Tuning a nanobody against a cupin domain protein

The target is a Cupin 2 conserved barrel domain-containing protein from the Parcubacteria group.

Target sequence: MKDCVLIRKKEVNNVLALEPMRGKRQLEPFRALFLSKKIPFGIMEDHEVSEAEAEVHKHEADLWIGLEGKAEFIYGGELVEPWIREGTHSNELGGEDIKGGTKVVLKAGDILYIPAGQPHMHTSSKTARMLIIKIPER

Starting nanobody: EVQLQESGGGLVQAGGSLRLSCAASGSDLSRINAGWYRQAPGKQREVVAVIYTSGNAYYVDSVKGRFTISRDNAKNTVYLQMNSLKPEDTAVYYCNVYYVGSLTYDEWGKGTLVTVSS

In silico complex, binder last:
């Protein structure tokens, strides 16, 4: 049984005060905690991202919650030119694009639920930071 | 299948330098984030440095200015240059890789031991 983990608002704010870096990243130290199986979530940063890899999680839903800034999402539709992400037991797909799909902007405070199997991608022309929670699904 | 092999650890006196290597097979490191992590006896595994696909890097405060993470995509290898080593850097060092959009992760390797004597 895993231990309970409390993350205080101050710890979140310290992470959000980090200088943004061009590209996509999950912010530390939360990413290291996830990698160690301590928490099921992280904070995604999209900074000056005009193109992104599309993706599918076969057995996990994403719960996205905007923290600051805004990100442009495309979800649904069909994954274009998919490939299997190595080291994921074939459960994760990357893709070149999404054909069809719904375009939305996720702003601070917005919540977006993406069920397992749904293609999605996200970008931001400035800085977007979002809580991303992974929910196991069949 | 992705396999990671850490090397380059050893015994070194404080103030010395070591260069760790993490060779990958079964994965194209140009599409994936890579990081170095460490675990001292009786402590939790902690992040040391991460290199992103963009080429930017993150360092934990305790190693900034002393450690440098780098990647050679042609050799499919990630490096950690460790300078000005301190006894508190003593730990087993592990590399790991992950896709930024996937919170699923690969297996940890065996790691490479770094011992810094005072």
């Amino acid at each position: 049984m895993k231990d309970c983990v409390l993350i205080r608002k101050k710890e979140v704010n310290n992470v959000l005060a980090l200088e943004p870096m061009r590209g996509k990243r999950q912010l530390e130290p939360f990413r290291a905690l996830f990698l160690s199986k301590k928490i099921p979530f992280g904070i995604m940063e999209d900074h000056e991202v005009s193109e992104a890899e599309a993706e599918v999680h076969k057995h996990e839903a994403d719960l996205w919650i905007g923290l600051e800034g805004k990100a442009e999402f495309i979800y649904g539709g069909e994954l274009v030119e998919p490939w299997i992400r190595e080291g994921t037991h074939s459960n994760e797909l990357g893709g070149e694009d999404i054909k069809g799909g719904t375009k939305v902007v996720l702003k601070a405070g917005d919540i977006l639920y993406i069920p397992a199997g749904q293609p999605h991608m996200h970008t931001s022309s400035k800085t977007a930071r979002m809580l991303i929670i992974k929910i196991p699904e069949r | 299948e992705v396999q990671l092999q850490e090397s380059g650890g050893g015994l070194v006196q404080a103030g010395g330098s070591l260069r760790l290597s993490c060779a990958a097979s079964g994965s194209d490191l140009s599409r994936i984030n890579a990081g170095w992590y460490r675990q001292a006896p009786g402590k939790q595994r902690e992040v040391v440095a991460v290199i992103y696909t963009s080429g930017n890097a993150y360092y934990v405060d305790s190693v900034k200015g002393r450690f440098t993470i780098s990647r050679d995509n042609a050799k499919n290898t990630v490096y950690l240059q460790m300078n000005s080593l301190k006894p508190e850097d003593t730990a087993v060092y592990y590399c790991n890789v992950y896709y930024v959009g996937s919170l699923t992760y690969d297996e940890w390797g065996k790691g490479t031991l770094v011992t810094v004597s005072s």

All structures and binding changes here are computed predictions, not measurements.

Can a candidate with tyrosine 52 to arginine in CDR2 and aspartate 106 to glutamate in CDR3 out-bind the starting nanobody?

Result: No, it is predicted to fall far short. Tyr52 rests against the target's Met21 and Arg25, whereas arginine reaches Gly23 and the Lys24 backbone. Glu106 gains a salt bridge to target Arg31, but the pose shifts and several framework contacts disappear, which may outweigh it.

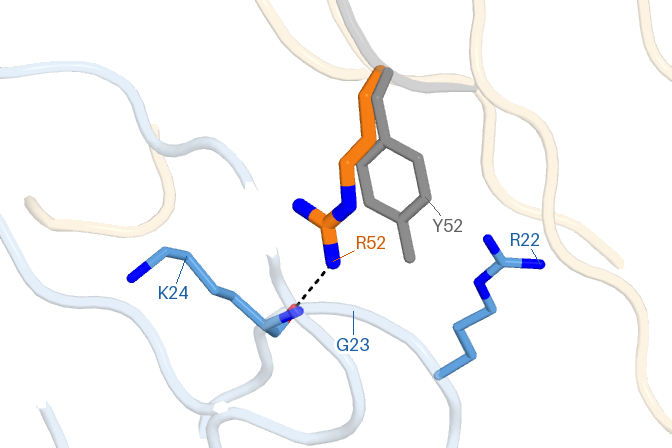
Tyrosine 52 to arginine near target Arg22, Gly23 and Lys24, with the old binder laid onto the new pose (old side chain gray, new orange, target blue). Only one of the repeated predictions is pictured each time, with dashes for its possible hydrogen bonds; the description keeps to bonds found in a majority of the models.

Would a candidate with tyrosine 99 to methionine and serine 102 to aspartate, both in CDR3, bind the target better or worse than the starting nanobody?

Result: Worse than the start, the model predicts. Methionine loses the tyrosine's hydrogen bonds to target Glu86. Ser102 bonds to target Arg85 and Glu92; aspartate instead pairs with Lys134 but sits near Glu55 and Asp62, which probably repel it.

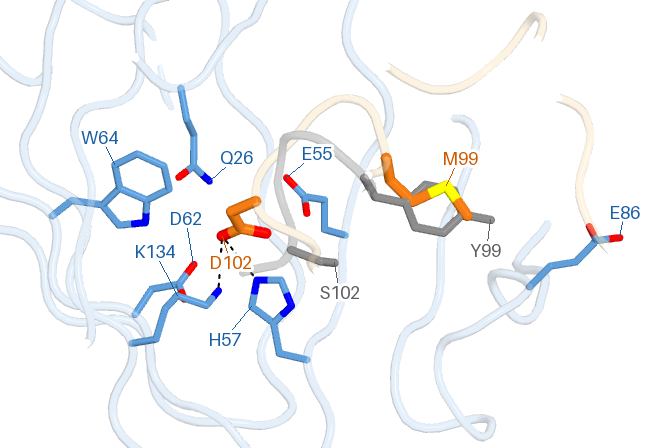
Tyrosine 99 to methionine and serine 102 to aspartate, with target Glu55, Asp62, Glu86 and Lys134.

Does changing both tyrosine 98 and tyrosine 105 to phenylalanine in CDR3 help or harm?

Result: It harms predicted binding. Each ring loses only its hydroxyl. Phe98 still lies against target Arg31, and Phe105 settles onto target Gly87 and Thr88, so the contacts offer little explanation.

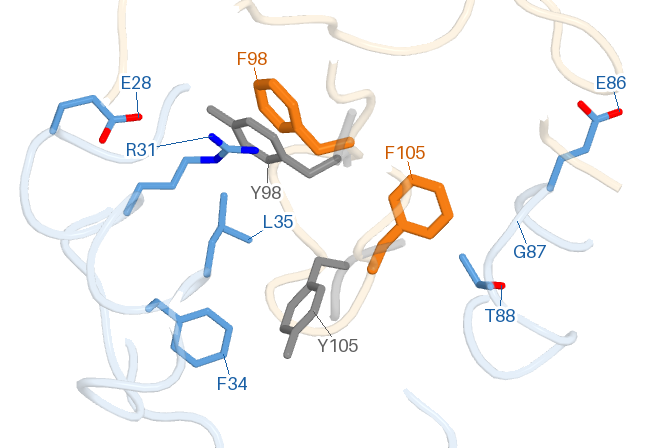
Tyrosines 98 and 105 to phenylalanine, with target Arg31, Gly87 and Thr88.

Can serine 54 to asparagine in CDR2, with threonine 104 to serine in CDR3, beat the start?

Result: Yes, in the prediction it can, and both mutations carry forward. Ser54 only grazes target Arg22, while the longer asparagine hydrogen-bonds to its backbone. Ser104 keeps the threonine's bond to target Glu60, and neighboring Tyr105 gains contact with target Asn91 and Glu92. Either mutation could be responsible.

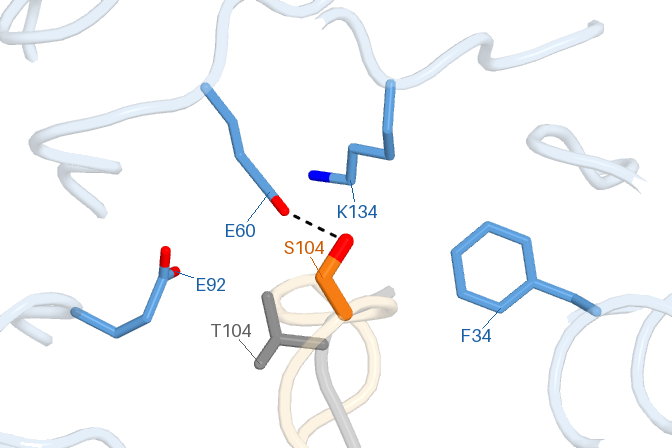
Threonine 104 to serine, with target Phe34, Glu60, Glu92 and Lys134.

Would a candidate with isoleucine 32 to phenylalanine and asparagine 33 to alanine, in CDR1, bind better or worse than the best design so far?

Result: Better, by prediction, and both mutations stay. Neither original residue holds a steady contact. Phe32 merely brushes target Glu86, Ala33 makes no lasting contact, and the binder's Gly101 loses backbone hydrogen bonds. The contacts do not explain this gain.

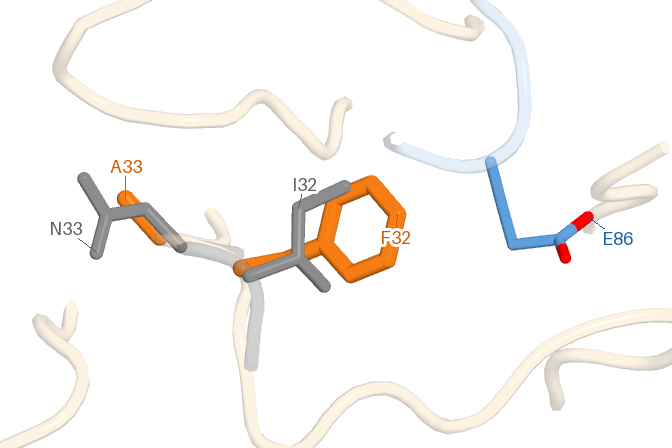
Isoleucine 32 to phenylalanine and asparagine 33 to alanine, with target Glu86.

Do alanine 57 to threonine in CDR2 and tyrosine 98 to phenylalanine help or harm?

Result: They harm modelled binding. Position 57 skims target Met21 either way, and Phe98 keeps target Arg31 while adding Gln26. No lost contact accounts for the drop.

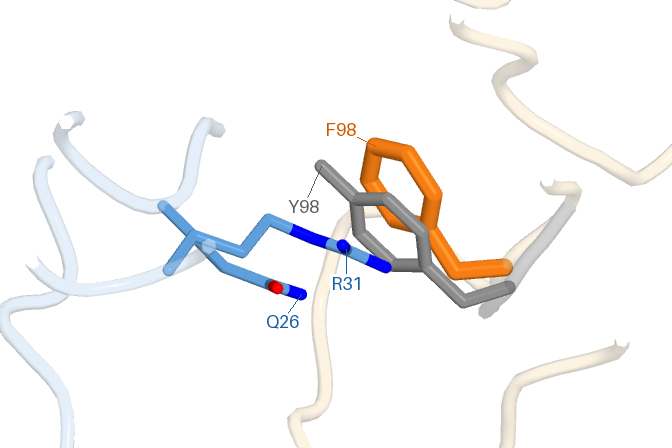
Tyrosine 98 to phenylalanine, with target Gln26 and Arg31.

Can tyrosine 98 to phenylalanine, paired with glycine 101 to aspartate in CDR3, improve on the best design so far?

Result: No, it is expected to fall short. Glycine makes only glancing contacts; aspartate forms a salt bridge with target Arg85 but approaches the acidic Glu53 and Glu55. Phe98 stays on target Arg31, yet its presence in another losing pair suggests the hydroxyl matters.

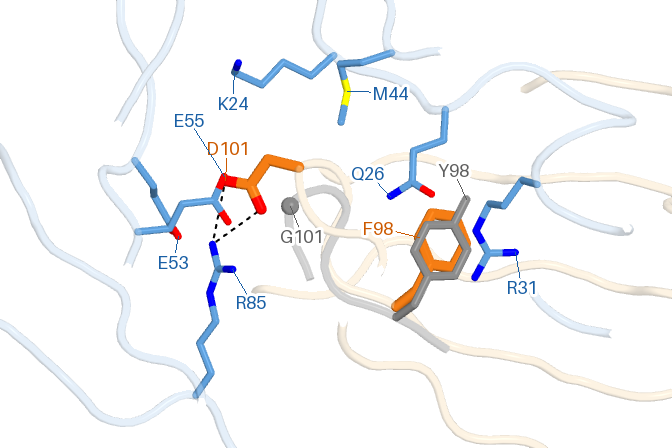
Tyrosine 98 to phenylalanine and glycine 101 to aspartate, with target Arg31, Glu53, Glu55 and Arg85.

With asparagine 54 to histidine and tyrosine 58 to proline, both in CDR2, would the nanobody bind better or worse than the best design so far?

Result: Far worse, in the model. Histidine gives up the bond to the target's Arg22 backbone. Proline touches target Met21 instead of Glu28, and the binder's Tyr52 loses its own Met21 contact. Proline's rigid ring may also strain the backbone.

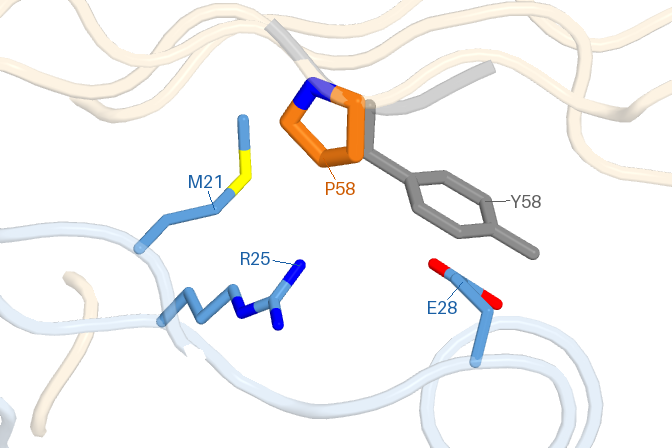
Tyrosine 58 to proline, with target Met21, Arg25 and Glu28.

Does reverting asparagine 54 to serine and serine 104 to threonine help or harm?

Result: It harms computed binding. The bond from position 54 to target Arg22 disappears, while Thr104 still bonds to target Glu60. This supports the earlier gain, though again without separating the two mutations.

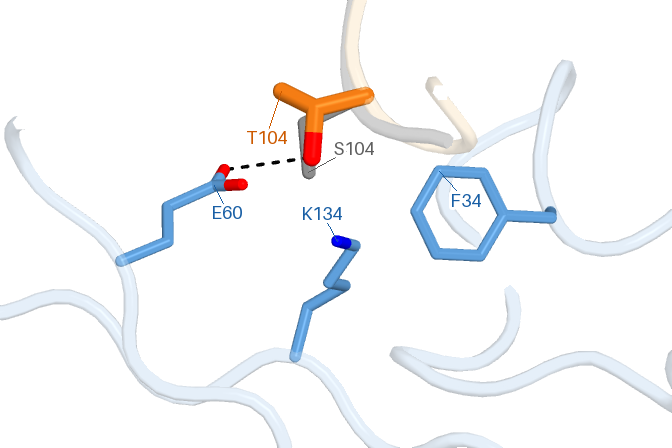
Serine 104 to threonine, with target Phe34, Glu60 and Lys134.

Can a candidate with asparagine 96 to aspartate and glycine 101 to histidine, in CDR3, out-bind the best design so far?

Result: No, the prediction puts it behind. Asp96 adds a salt bridge to target Arg31, and His101 leans on target Lys24 and Glu53. However, the binder's Tyr99 and Ser104 lose their bonds to target Glu86 and Glu60, perhaps because the loop rearranges.

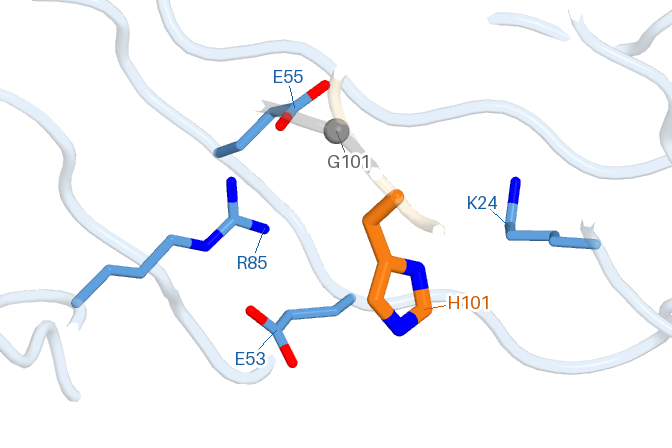
Glycine 101 to histidine, with target Lys24, Glu53, Glu55 and Arg85.

Would a candidate carrying serine 102 to lysine and serine 104 to tyrosine hold the target better or worse than the best design so far?

Result: Much worse, the model says. Tyr104 lies against the target's Phe34, Glu60, Glu92 and Lys134, but the serines' hydrogen bonds to Arg85, Glu92 and Glu60 are gone. Lys102 bonds only through its backbone, to target Gln26. Bulk seems a poor substitute for these small polar contacts.

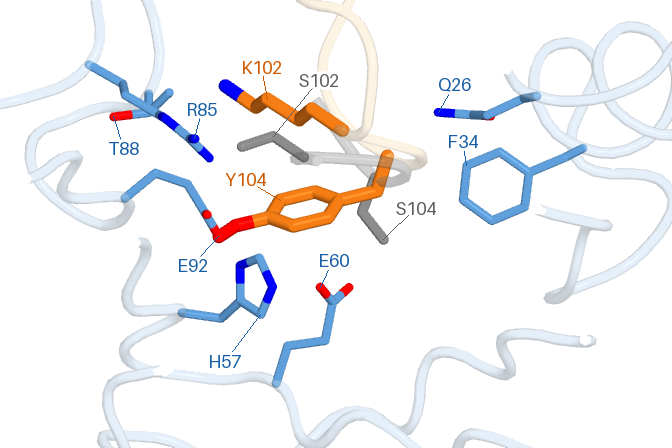
Serine 102 to lysine and serine 104 to tyrosine, with target Gln26, Glu60, Arg85 and Glu92.

Do serine 102 to leucine and serine 104 to aspartate help or harm?

Result: They harm predicted binding badly. Leucine still touches target Glu92, but its side chain cannot hydrogen-bond. Aspartate replaces a hydroxyl with a negative charge beside target Glu60 and Glu92, probably turning attraction into repulsion.

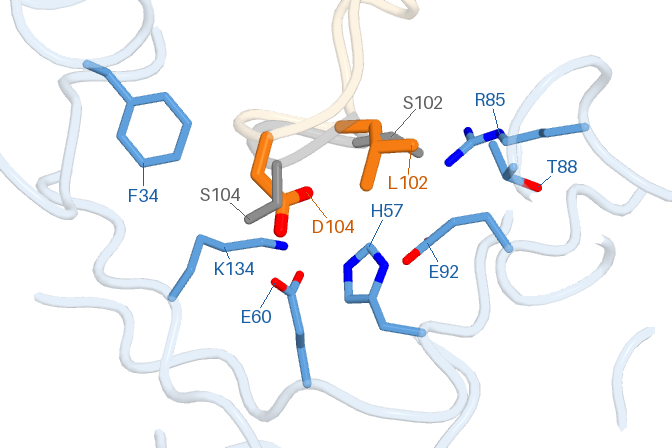
Serine 102 to leucine and serine 104 to aspartate, with target Glu60, Arg85 and Glu92.

Can asparagine 96 to isoleucine with tyrosine 99 to aspartate beat the best design so far?

Result: No, its computed binding is weaker. Ile96 keeps the contact with target Leu35. Asp99 forms a salt bridge with target Arg85, but losing the bond to the Glu86 backbone and approaching the like-charged Glu53 may cost more.

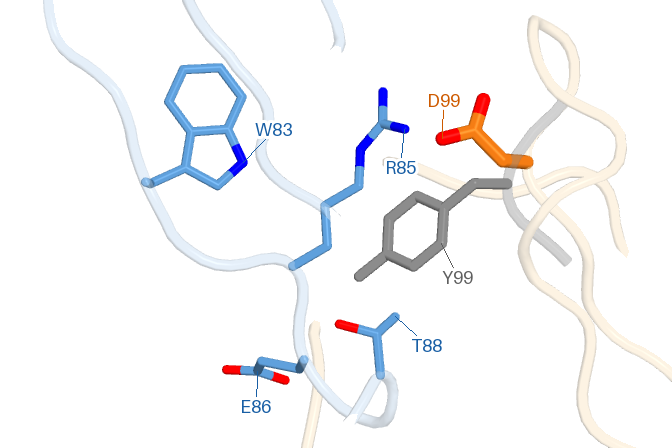
Tyrosine 99 to aspartate, with target Trp83, Arg85, Glu86 and Thr88.

Compared with the best design so far, would a candidate with glycine 101 to aspartate and leucine 103 to isoleucine, in CDR3, bind more or less tightly?

Result: Neither; predicted binding is about the same, and the pair is not kept. Isoleucine preserves leucine's contacts with target Gln26, Phe34, Ile132 and Lys134. Asp101 now pairs with target Lys24 while lying near Glu55, so attraction and repulsion may cancel.

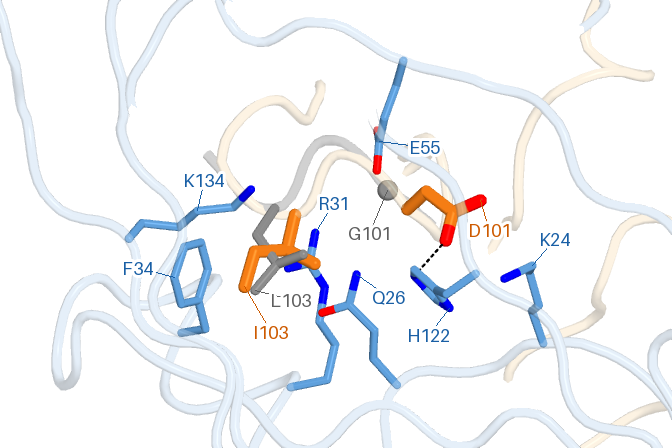
Glycine 101 to aspartate and leucine 103 to isoleucine, with target Lys24, Phe34, Glu55 and Lys134.

Do tyrosine 52 to histidine and tyrosine 58 to alanine help or harm?

Result: They harm modelled binding severely. His52 leaves target Met21 and Arg25 and scarcely reaches Lys24, while Ala58 trades target Glu28 for Met21. The binder's Asn54 also loses its hydrogen bond. Smaller side chains apparently cover this surface poorly.

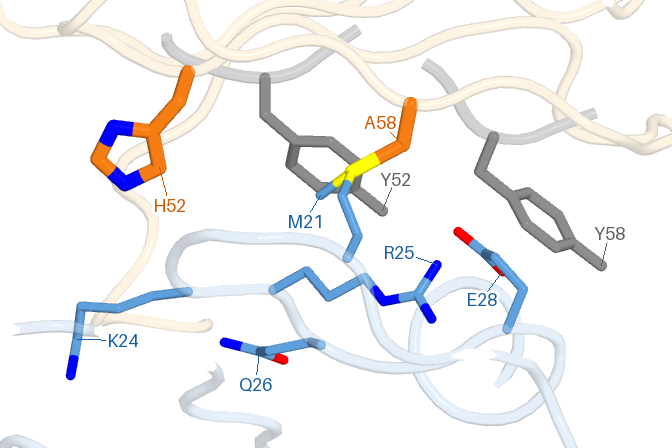
Tyrosine 52 to histidine and tyrosine 58 to alanine, with target Met21, Lys24, Arg25 and Glu28.

Can tyrosine 58 to leucine with serine 104 to aspartate outdo the best design so far?

Result: No, it is predicted to trail by a wide margin. Leucine meets target Arg25 instead of Glu28. Asp104 loses the serine's hydrogen bond and again puts negative charge beside target Glu60 and Glu92.

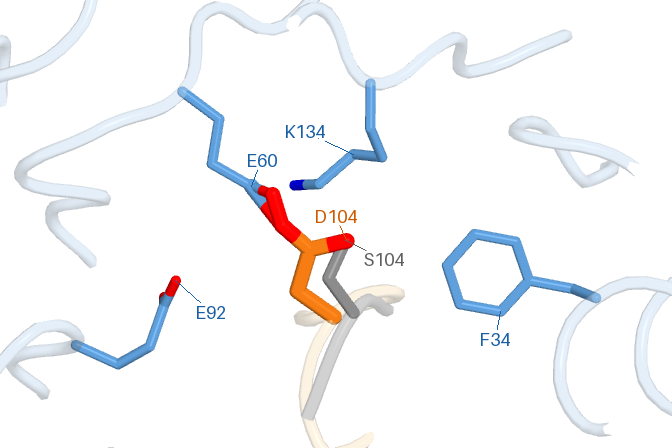
Serine 104 to aspartate, with target Phe34, Glu60, Glu92 and Lys134.

Would a candidate that changes the binder's arginine 31 to leucine in CDR1, and tyrosine 58 to asparagine, bind the target better or worse than the best design so far?

Result: Far worse, by prediction. Leucine loses the arginine's contact with target Trp83. Asn58 hydrogen-bonds to target Arg25 but leaves Glu28, and the new bond seems not to repay the lost packing.

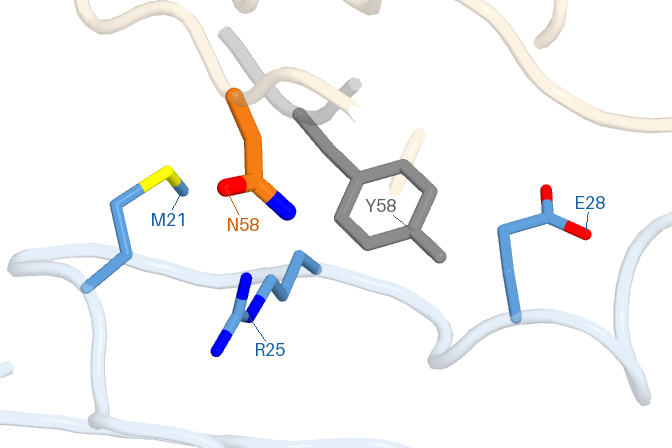
Tyrosine 58 to asparagine, with target Met21, Arg25 and Glu28.

The best design overall combines isoleucine 32 to phenylalanine, asparagine 33 to alanine, serine 54 to asparagine and threonine 104 to serine. It is predicted to bind far better than the start, with a confidently modelled interface.

Final nanobody: EVQLQESGGGLVQAGGSLRLSCAASGSDLSRFAAGWYRQAPGKQREVVAVIYTNGNAYYVDSVKGRFTISRDNAKNTVYLQMNSLKPEDTAVYYCNVYYVGSLSYDEWGKGTLVTVSS

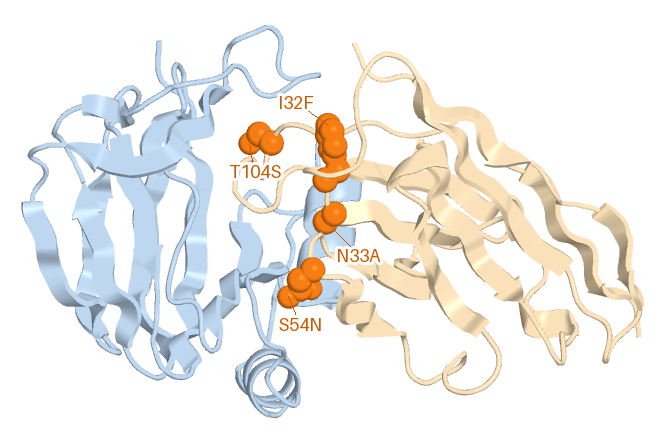
The final complex, with the target pale blue, the binder pale orange and the mutated side chains as orange spheres.

In CDR2, the predictions favor large aromatic side chains: Tyr52 against target Met21 and Arg25, and Tyr58 against target Glu28. Every candidate replacing either fares far worse, although mutations always come in pairs, so individual roles remain inferences. The predictions also favor an asparagine at 54 that reaches the target's Arg22 backbone and, for unclear reasons, the CDR1 pair Phe32 and Ala33.

In CDR3, they favor tyrosines at 98 and 99, facing target Arg31 and Arg85, and a branched hydrophobic residue at 103 against target Phe34 and Ile132. Small hydroxyl side chains suit 102 and 104, where they bond to target Arg85, Glu92 and Glu60. The changes to avoid are bulk or negative charge at those serines and loss of the tyrosine rings. A new salt bridge is no guarantee on this surface of mixed charges, as no candidate that adds one improves predicted binding.